A lone arginine, set at the end of a strand just before a short turn, is the most distinctive residue of this site on a DUF2190 domain-containing protein from Bacillota. The strands around it carry a mix of polar and hydrophobic side chains.

Target: MNISLNGYGTGYVTLEAAEGLTEGVLAKISANHTAAAAGDGEAFIGPVLSVRDGLALCQLSGICTVAYTGGAPTLGYDMLAADASGGIKTTEAGGRTVLVTAVDSTAMTAEILL

Starting design, a helical minibinder of 81 residues: SSEARWARRVAERALKAIEEGNDPKTDADLMQDVTAAKQYVEASGIDKSKVQPIIEQMQGEGHNEESKQKLKNLLEYILSQ

This is the structural model for those sequences.
């Protein structure tokens, strides 16, 4: 089955976009009502799906597919942080524990439940 | 207020996109505008009973003509305020 199930049971928020925020990165809250890119090693709220007109759409819940760097995430619960490239990496501290439902080691992506 | 100004802008833009045949489930820019419109309704004291079922559908349902018409109705309601 293809993984294009975004939108079913998925929660979103539109926030103000911090300067320089782009689609495809993982976000954090950087000020009231404001999303910024989560930095390398930081916990994230979810992926940024759209940025325009000073606003950003962020996914807060549901299944999403994210690229990873470094070692493959572990199926089941794993602690993940943003990496330097807009995706995720595994971490021992400072991240966010999420459910990893699939890993594609050829594409270097993981399907996670937020 | 800045919230009302961008709510009208996003509602107009979203309506245009819907009329052109786009769907927020497959168009993230449209989903951004629709999500902003929902947030405006939640914050503004508008009578949510007219629009709440449509808002809930945007989070969970697939694409069909009924859902598109309900979304159009929400956006038109915002613009009429």
């Amino acid at each position: 089955m293809n993984i294009s199930l975004n939108g079913y049971g998925t929660g979103y928020v539109t926030l103000e976009a911090a300067e320089g925020l782009t689609e495809g990165v993982l976000a954090k809250i950087s000020a009231n009502h404001t999303a910024a890119a989560a930095g390398d090693g930081e916990a994230f709220i979810g992926p940024v799906l759209s940025v325009r007109d000073g606003l950003a759409l962020c996914q807060l819940s549901g299944i999403c597919t994210v690229a990873y760097t470094g070692g493959a995430p572990t199926l089941g619960y794993d602690m993940l942080a943003a990496d330097a490239s807009g995706g995720i990496k595994t971490t021992e501290a400072g991240g966010r524990t999420v459910l990893v439902t699939a890993v594609d080691s050829t594409a270097m992506t993981a399907e996670i439940l937020l | 207020s800045s919230e009302a100004r961008w709510a009208r802008r996003v509602a107009e833009r979203a309506l245009k996109a819907i009329e052109e045949g786009n769907d927020p489930k497959t168009d993230a820019d449209l989903m951004q505008d629709v999500t902003a419109a929902k947030q405006y309704v939640e914050a503004s004291g508008i009578d949510k009973s007219k629009v709440q079922p449509i808002i809930e559908q945007m989070q969970g349902e697939g694409h069909n003509e009924e859902s598109k018409q309900k979304l159009k109705n929400l956006l038109e309601y915002i613009l009429s305020q």

Every structure and binding outcome here is predicted by computer, and none has been measured. Each mutant is made from the current lead and compared with it.

Problem: The starting design receives Q39M/G60M/E61F, the first in helix 2 and the others in helix 3. How does it fare?

Solution: The mutant is predicted to bind worse. Neither design can be placed reliably on the target, so contacts cannot explain the difference. The starting design remains the current lead.

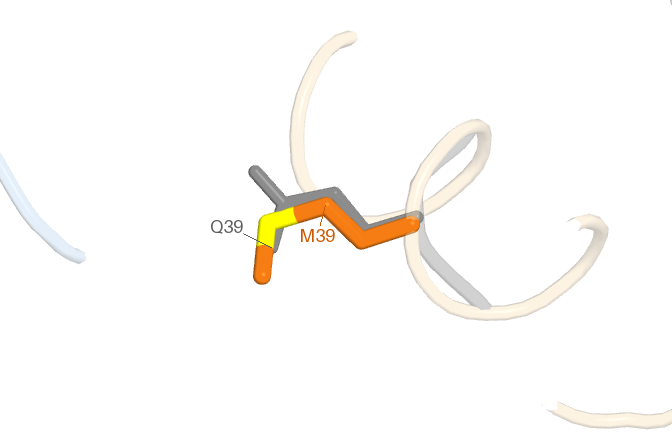
Q39M, with the old binder laid onto the new pose and no target residue near enough to draw; close-ups show old side chains gray, new ones orange and target residues blue. These views use one predicted model apiece and draw its polar contacts as dashes; the description keeps to bonds found in a majority of the models.

Problem: What does Q32L, in helix 2, do?

Solution: Predicted affinity is higher, and this becomes the current lead. The binder now takes a definite position, with Leu32 against the target's Thr14, Ser50, Val51, Leu55, Ala56 and Leu57, and its backbone hydrogen-bonded to Thr14. Leucine probably suits this largely hydrophobic patch better than polar glutamine does.

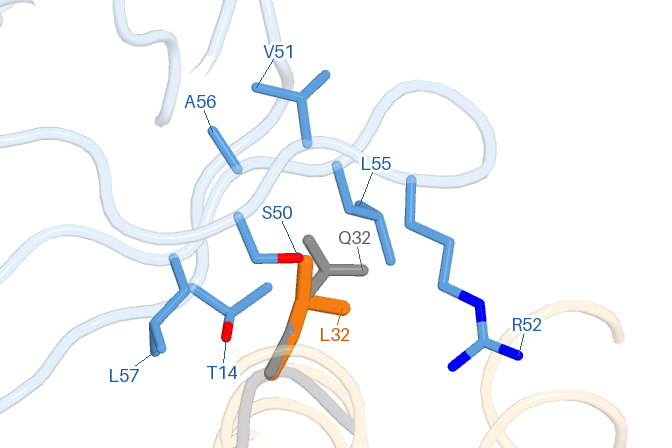
Q32L among target Thr14, Ser50, Val51, Arg52, Leu55, Ala56 and Leu57.

Problem: What follows from D29A/L32A/A36I, all in helix 2?

Solution: A much weaker binder is expected, with no dependable placement. In the current lead, Asp29 hydrogen-bonds to target Ser50, Leu32 fills the hydrophobic patch, and Ala36 rests on target Thr14. Trimming the first two or enlarging the third could each be responsible.

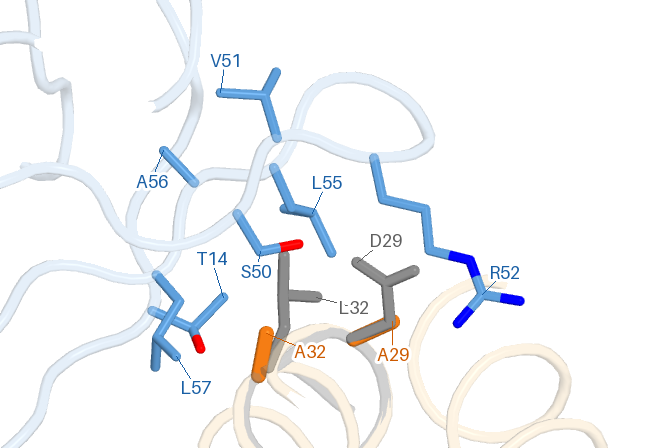
L32A and D29A, laid onto the earlier pose near target Thr14, Ser50, Arg52 and Leu57.

Problem: V10I/K25E/M31I alters helix 1, a loop and helix 2, respectively. What is the effect?

Solution: The mutant is predicted to bind better, and all three mutations are carried forward. Their contacts do not show why. As before, binder residue 10 grazes target Leu55, residue 25 has no lasting contact, and residue 31 lies against target Tyr12 and Leu57.

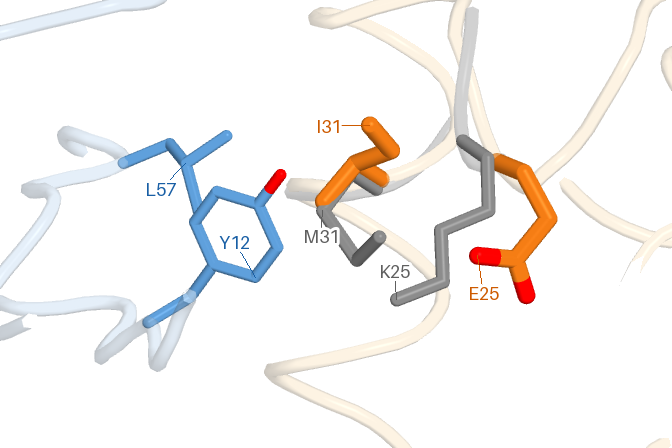
M31I and K25E, with target Tyr12 and Leu57.

Problem: L32Y puts an aromatic ring in helix 2. How does binding respond?

Solution: Predicted affinity is far lower. The binder's Leu32 nestles among target residues including Thr14, Arg52, Leu55 and Leu57, whereas the tyrosine mutant finds no settled position. The ring and its hydroxyl may be too bulky for that space.

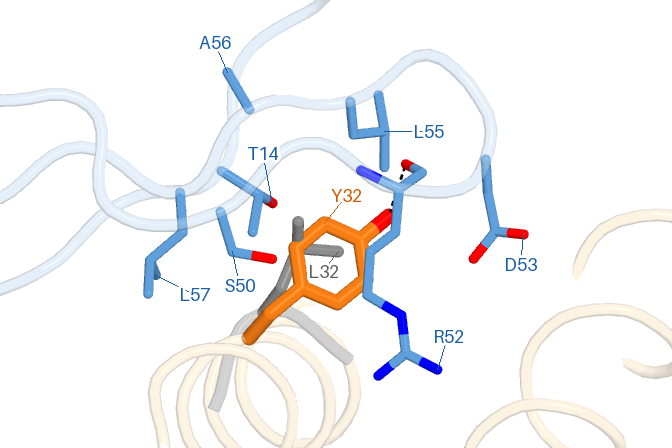
L32Y beside target Thr14, Arg52, Asp53, Leu55 and Leu57.

Problem: L32I exchanges the same leucine for its isomer. What happens?

Solution: This mutant is predicted to bind much worse, and its placement is uncertain. Isoleucine matches leucine in size and is similarly hydrophobic, but branches nearer the backbone. The patch around target Leu55 and Leu57 therefore seems sensitive to shape.

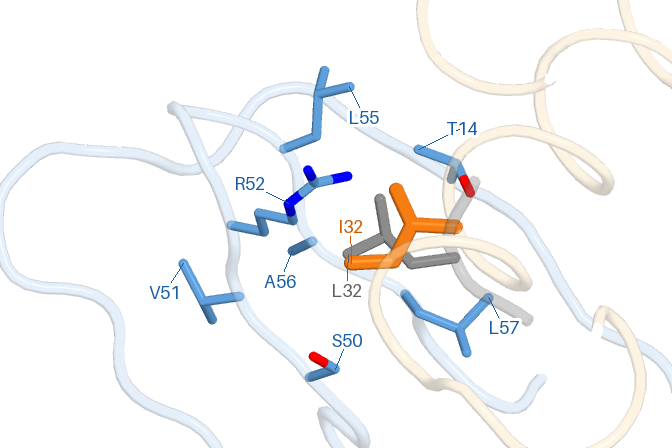
L32I beside target Thr14, Ser50, Leu55 and Leu57.

Problem: How does I10L, the reverse exchange in helix 1, turn out?

Solution: Predicted affinity is about the same, and the current lead keeps Ile10. Either isomer only brushes target Leu55, which may be why shape matters little here. A new contact between binder Trp6 and target Asp53 brings no evident benefit.

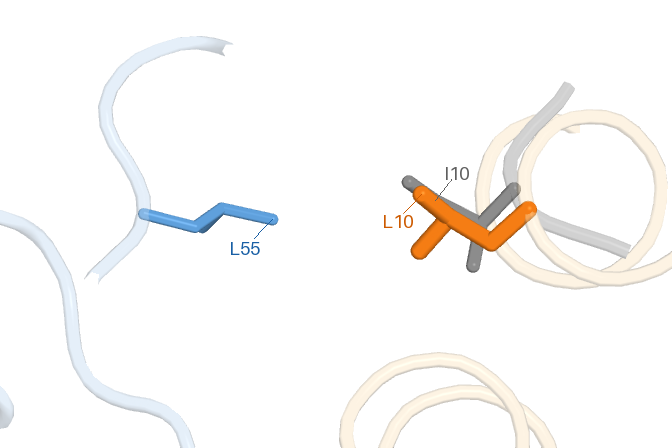
I10L next to target Leu55.

Problem: What does L32A, in helix 2, do on its own?

Solution: It is expected to make a much weaker binder, with no clear position on the target. A methyl group presumably cannot span the patch from target Thr14 to Leu57 as leucine does. This mutation alone could account for the earlier D29A/L32A/A36I result, though its companions are not thereby shown to be harmless.

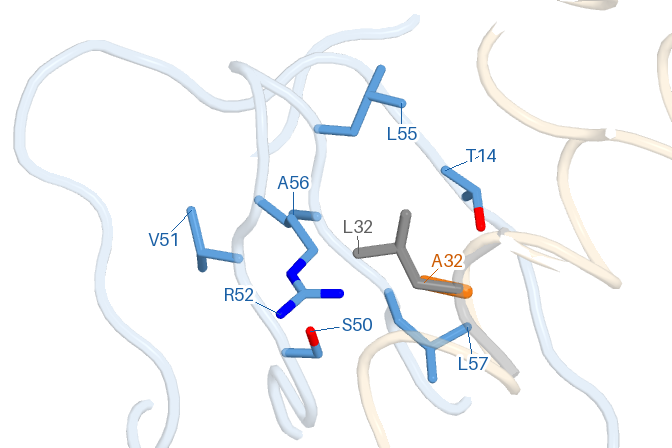
L32A, laid onto the earlier pose near target Thr14, Ser50, Leu55 and Leu57.

Problem: W6F/L32Y/Q39L spans helices 1 and 2. How does it compare?

Solution: The mutant is predicted to bind far worse and cannot be placed with confidence. Besides Leu32, it replaces binder Trp6, which leans on target Leu55, and Gln39, which hydrogen-bonds to the backbone of target Thr14. Since L32Y alone causes a large drop, little can be learned about the other two.

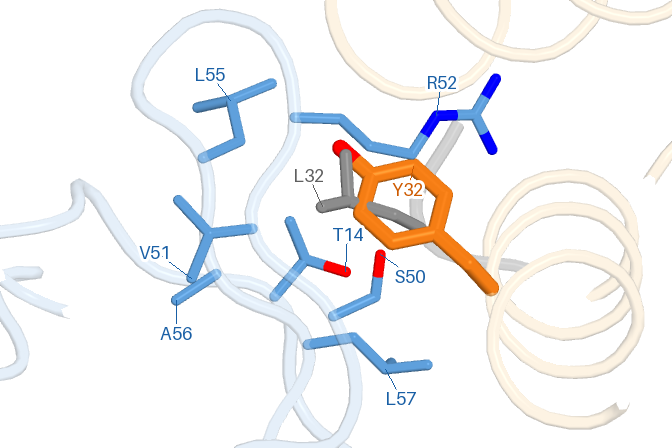
L32Y in the triple mutant, with target Thr14, Arg52, Leu55 and Leu57.

Problem: What is the result of Q39F, in helix 2?

Solution: Predicted affinity is much lower, and no reliable arrangement emerges. Binder Gln39 both touches target Thr14 and bonds to its backbone. Phenylalanine has no side-chain group for that hydrogen bond, a likely reason for the loss.

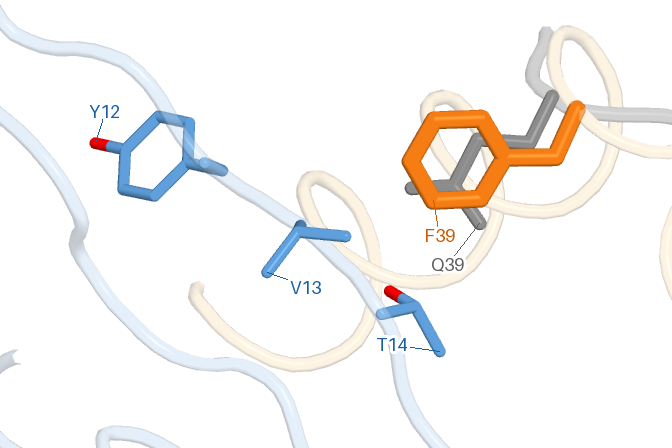
Q39F, laid onto the earlier pose beside target Tyr12, Val13 and Thr14.

Problem: Q39D places an acidic side chain at that position. What changes?

Solution: A far weaker binder is expected, again without a trustworthy placement. Aspartate is shorter than glutamine and, when charged, cannot donate a hydrogen bond. Polarity alone seems insufficient to engage the backbone of target Thr14.

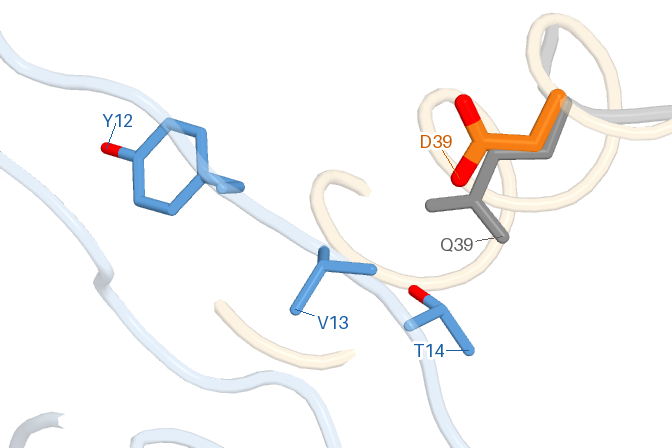
Q39D, laid onto the earlier pose beside target Tyr12, Val13 and Thr14.

Problem: A28Y enlarges a side chain early in helix 2. How does the mutant fare?

Solution: It is predicted to bind about equally well, so Ala28 stays. Tyrosine keeps alanine's contact with target Leu49 and also reaches Leu57, while binder Arg9 gains a salt bridge to target Asp53. However, binder Thr35 loses its contact with Leu57, so the gains and losses may cancel.

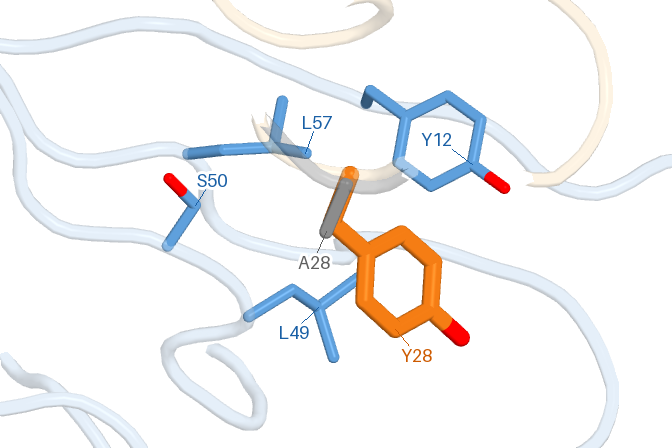
A28Y with target Tyr12, Leu49, Ser50 and Leu57.

Problem: What does D33Y, also in helix 2, do?

Solution: Predicted affinity is far higher, and the mutant becomes the current lead. Binder Asp33 makes no consistent contact, but Tyr33 lies against target Arg52 and hydrogen-bonds to both Arg52 and Asp53. Tyrosine plausibly suits this turn by offering a flat ring to the arginine and a hydroxyl for bonding.

The binder also shifts. Its Trp6 now meets target Leu15 and His33 and bonds to Glu16. Its Arg13 gives up a salt bridge to target Asp53 but escapes the like charge of Arg52. These changes may share in the gain.

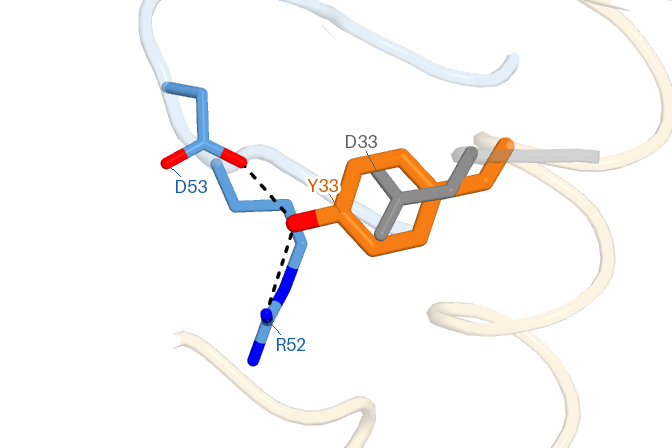
D33Y with target Arg52 and Asp53.

Problem: Q39N shortens the amide side chain in helix 2 by one carbon. What follows?

Solution: The mutant is predicted to bind much worse. Binder Asn39 still hydrogen-bonds to the backbone of target Thr14 but no longer packs against that residue. The bond alone appears insufficient, and glutamine's length probably lets it do both.

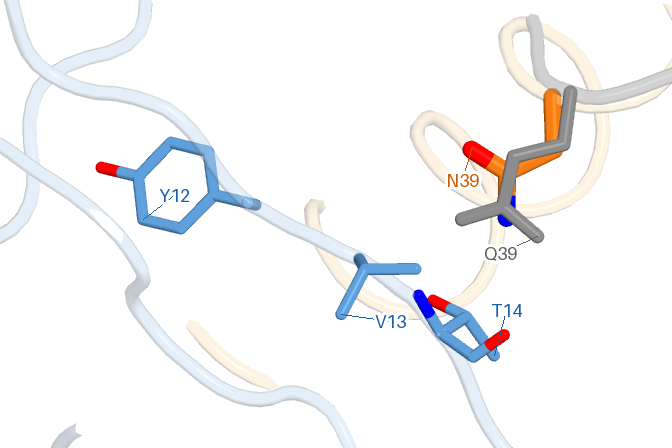
Q39N beside target Tyr12, Val13 and Thr14.

Problem: D23E/D29H/A36E changes a loop residue and two in helix 2. What is the outcome?

Solution: This is expected to be a much weaker binder. Binder Asp29 has a hydrogen bond to target Ser50 and a salt bridge to Arg52; His29 loses both, though it touches and hydrogen-bonds to Arg52. Binder residues 23 and 36 keep their contacts, while Ala28 parts from target Leu49 and Leu32 from Arg52. The lost charge pair is a plausible cause, but it is not tested alone.

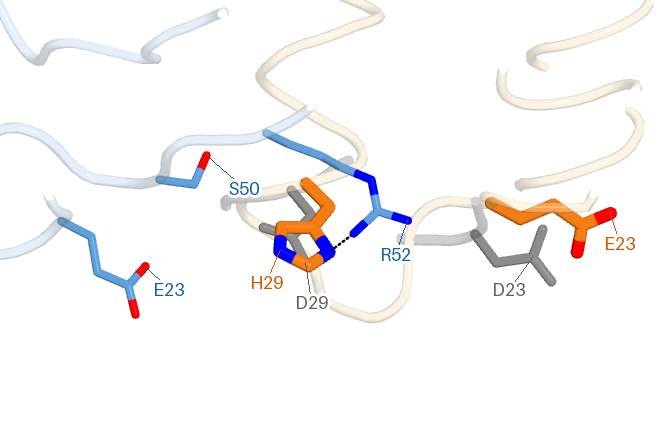
D29H and D23E, with target Glu23, Ser50 and Arg52.

Problem: How does E3R/N22F/D29I, in helix 1, the loop and helix 2, compare?

Solution: Predicted affinity is far lower, and the binder shifts. Its Asn22 hydrogen-bonds to target Arg52 and Asp53, whereas Phe22 has no stable partner. Ile29 still touches Arg52 but lacks the salt bridge and the bond to target Ser50. The backbone of binder Asp23 also lets go of Arg52, and residue 3 makes no regular contact in either form. Stripping polar partners from the target's charged turn probably does the harm, though the blame cannot be divided.

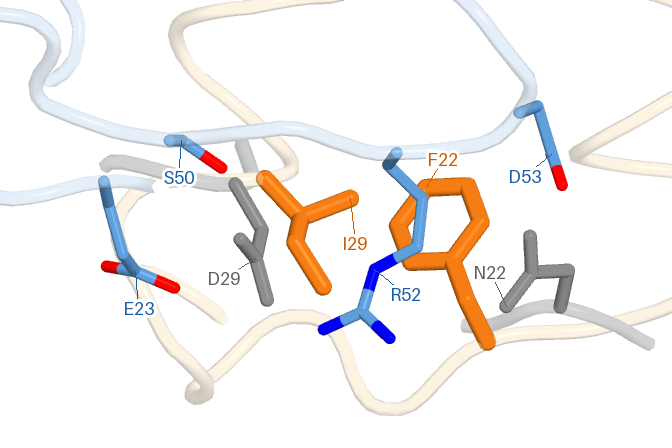
D29I and N22F, with target Glu23, Ser50, Arg52 and Asp53.

Problem: I10L/D23L/Q39L puts leucines in helix 1, the loop and helix 2. What happens?

Solution: The mutant is predicted to bind far worse. Binder Leu10 maintains contact with target Leu55, and Leu23 retains the backbone bond to target Arg52. Leu39, however, only skims target Thr14 and loses the hydrogen bond, while binder Trp6 loses its bond to target Glu16. Q39L is the likeliest cause given the other results at that position, although it is not isolated here.

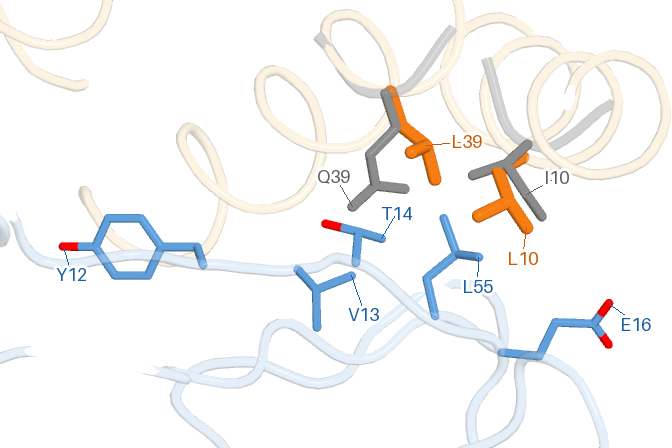
I10L and Q39L, with target Tyr12, Val13, Thr14, Glu16 and Leu55.

The best design overall carries V10I/K25E/M31I/Q32L/D33Y and is predicted to bind far better than the starting design, with a confidently modelled interface.

Final design: SSEARWARRIAERALKAIEEGNDPETDADLILYVTAAKQYVEASGIDKSKVQPIIEQMQGEGHNEESKQKLKNLLEYILSQ

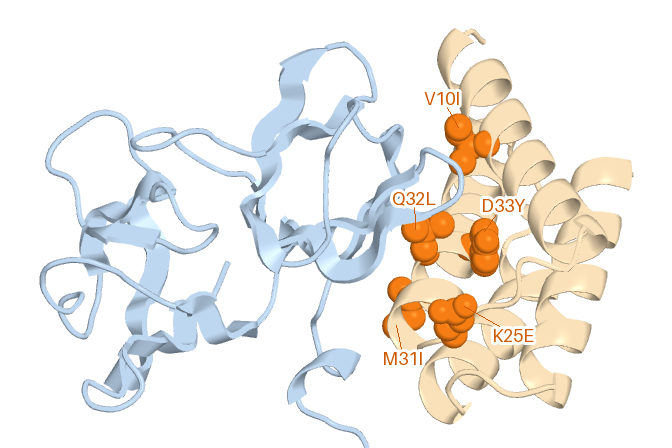
The final complex, with the target pale blue, the binder pale orange and side chains that differ from the start as orange spheres.

The predictions favor a binder that lays helix 2 across the target's strands, with three positions standing out. Binder position 32 wants leucine for the patch around target Thr14, Leu55 and Leu57. Position 39 wants glutamine, which both packs against target Thr14 and bonds to its backbone. Position 33 benefits from tyrosine facing target Arg52 and Asp53.

Around that charged turn, the predictions also favor binder Asn22 and Asp29 as polar partners, although this evidence comes from combined mutations. Supporting contacts come from binder Ile31 and Thr35 on target Tyr12 and Leu57, and from binder Trp6 and Arg13 around target Glu16. Leucine at binder position 10 and tyrosine at 28 make little difference when tried alone.

The changes to avoid are a smaller, aromatic or differently branched residue at binder position 32, a shorter or nonpolar one at 39, and probably any that take polar partners away from target Arg52. Even swaps as mild as leucine to isoleucine at 32, or glutamine to asparagine at 39, sharply lower predicted affinity.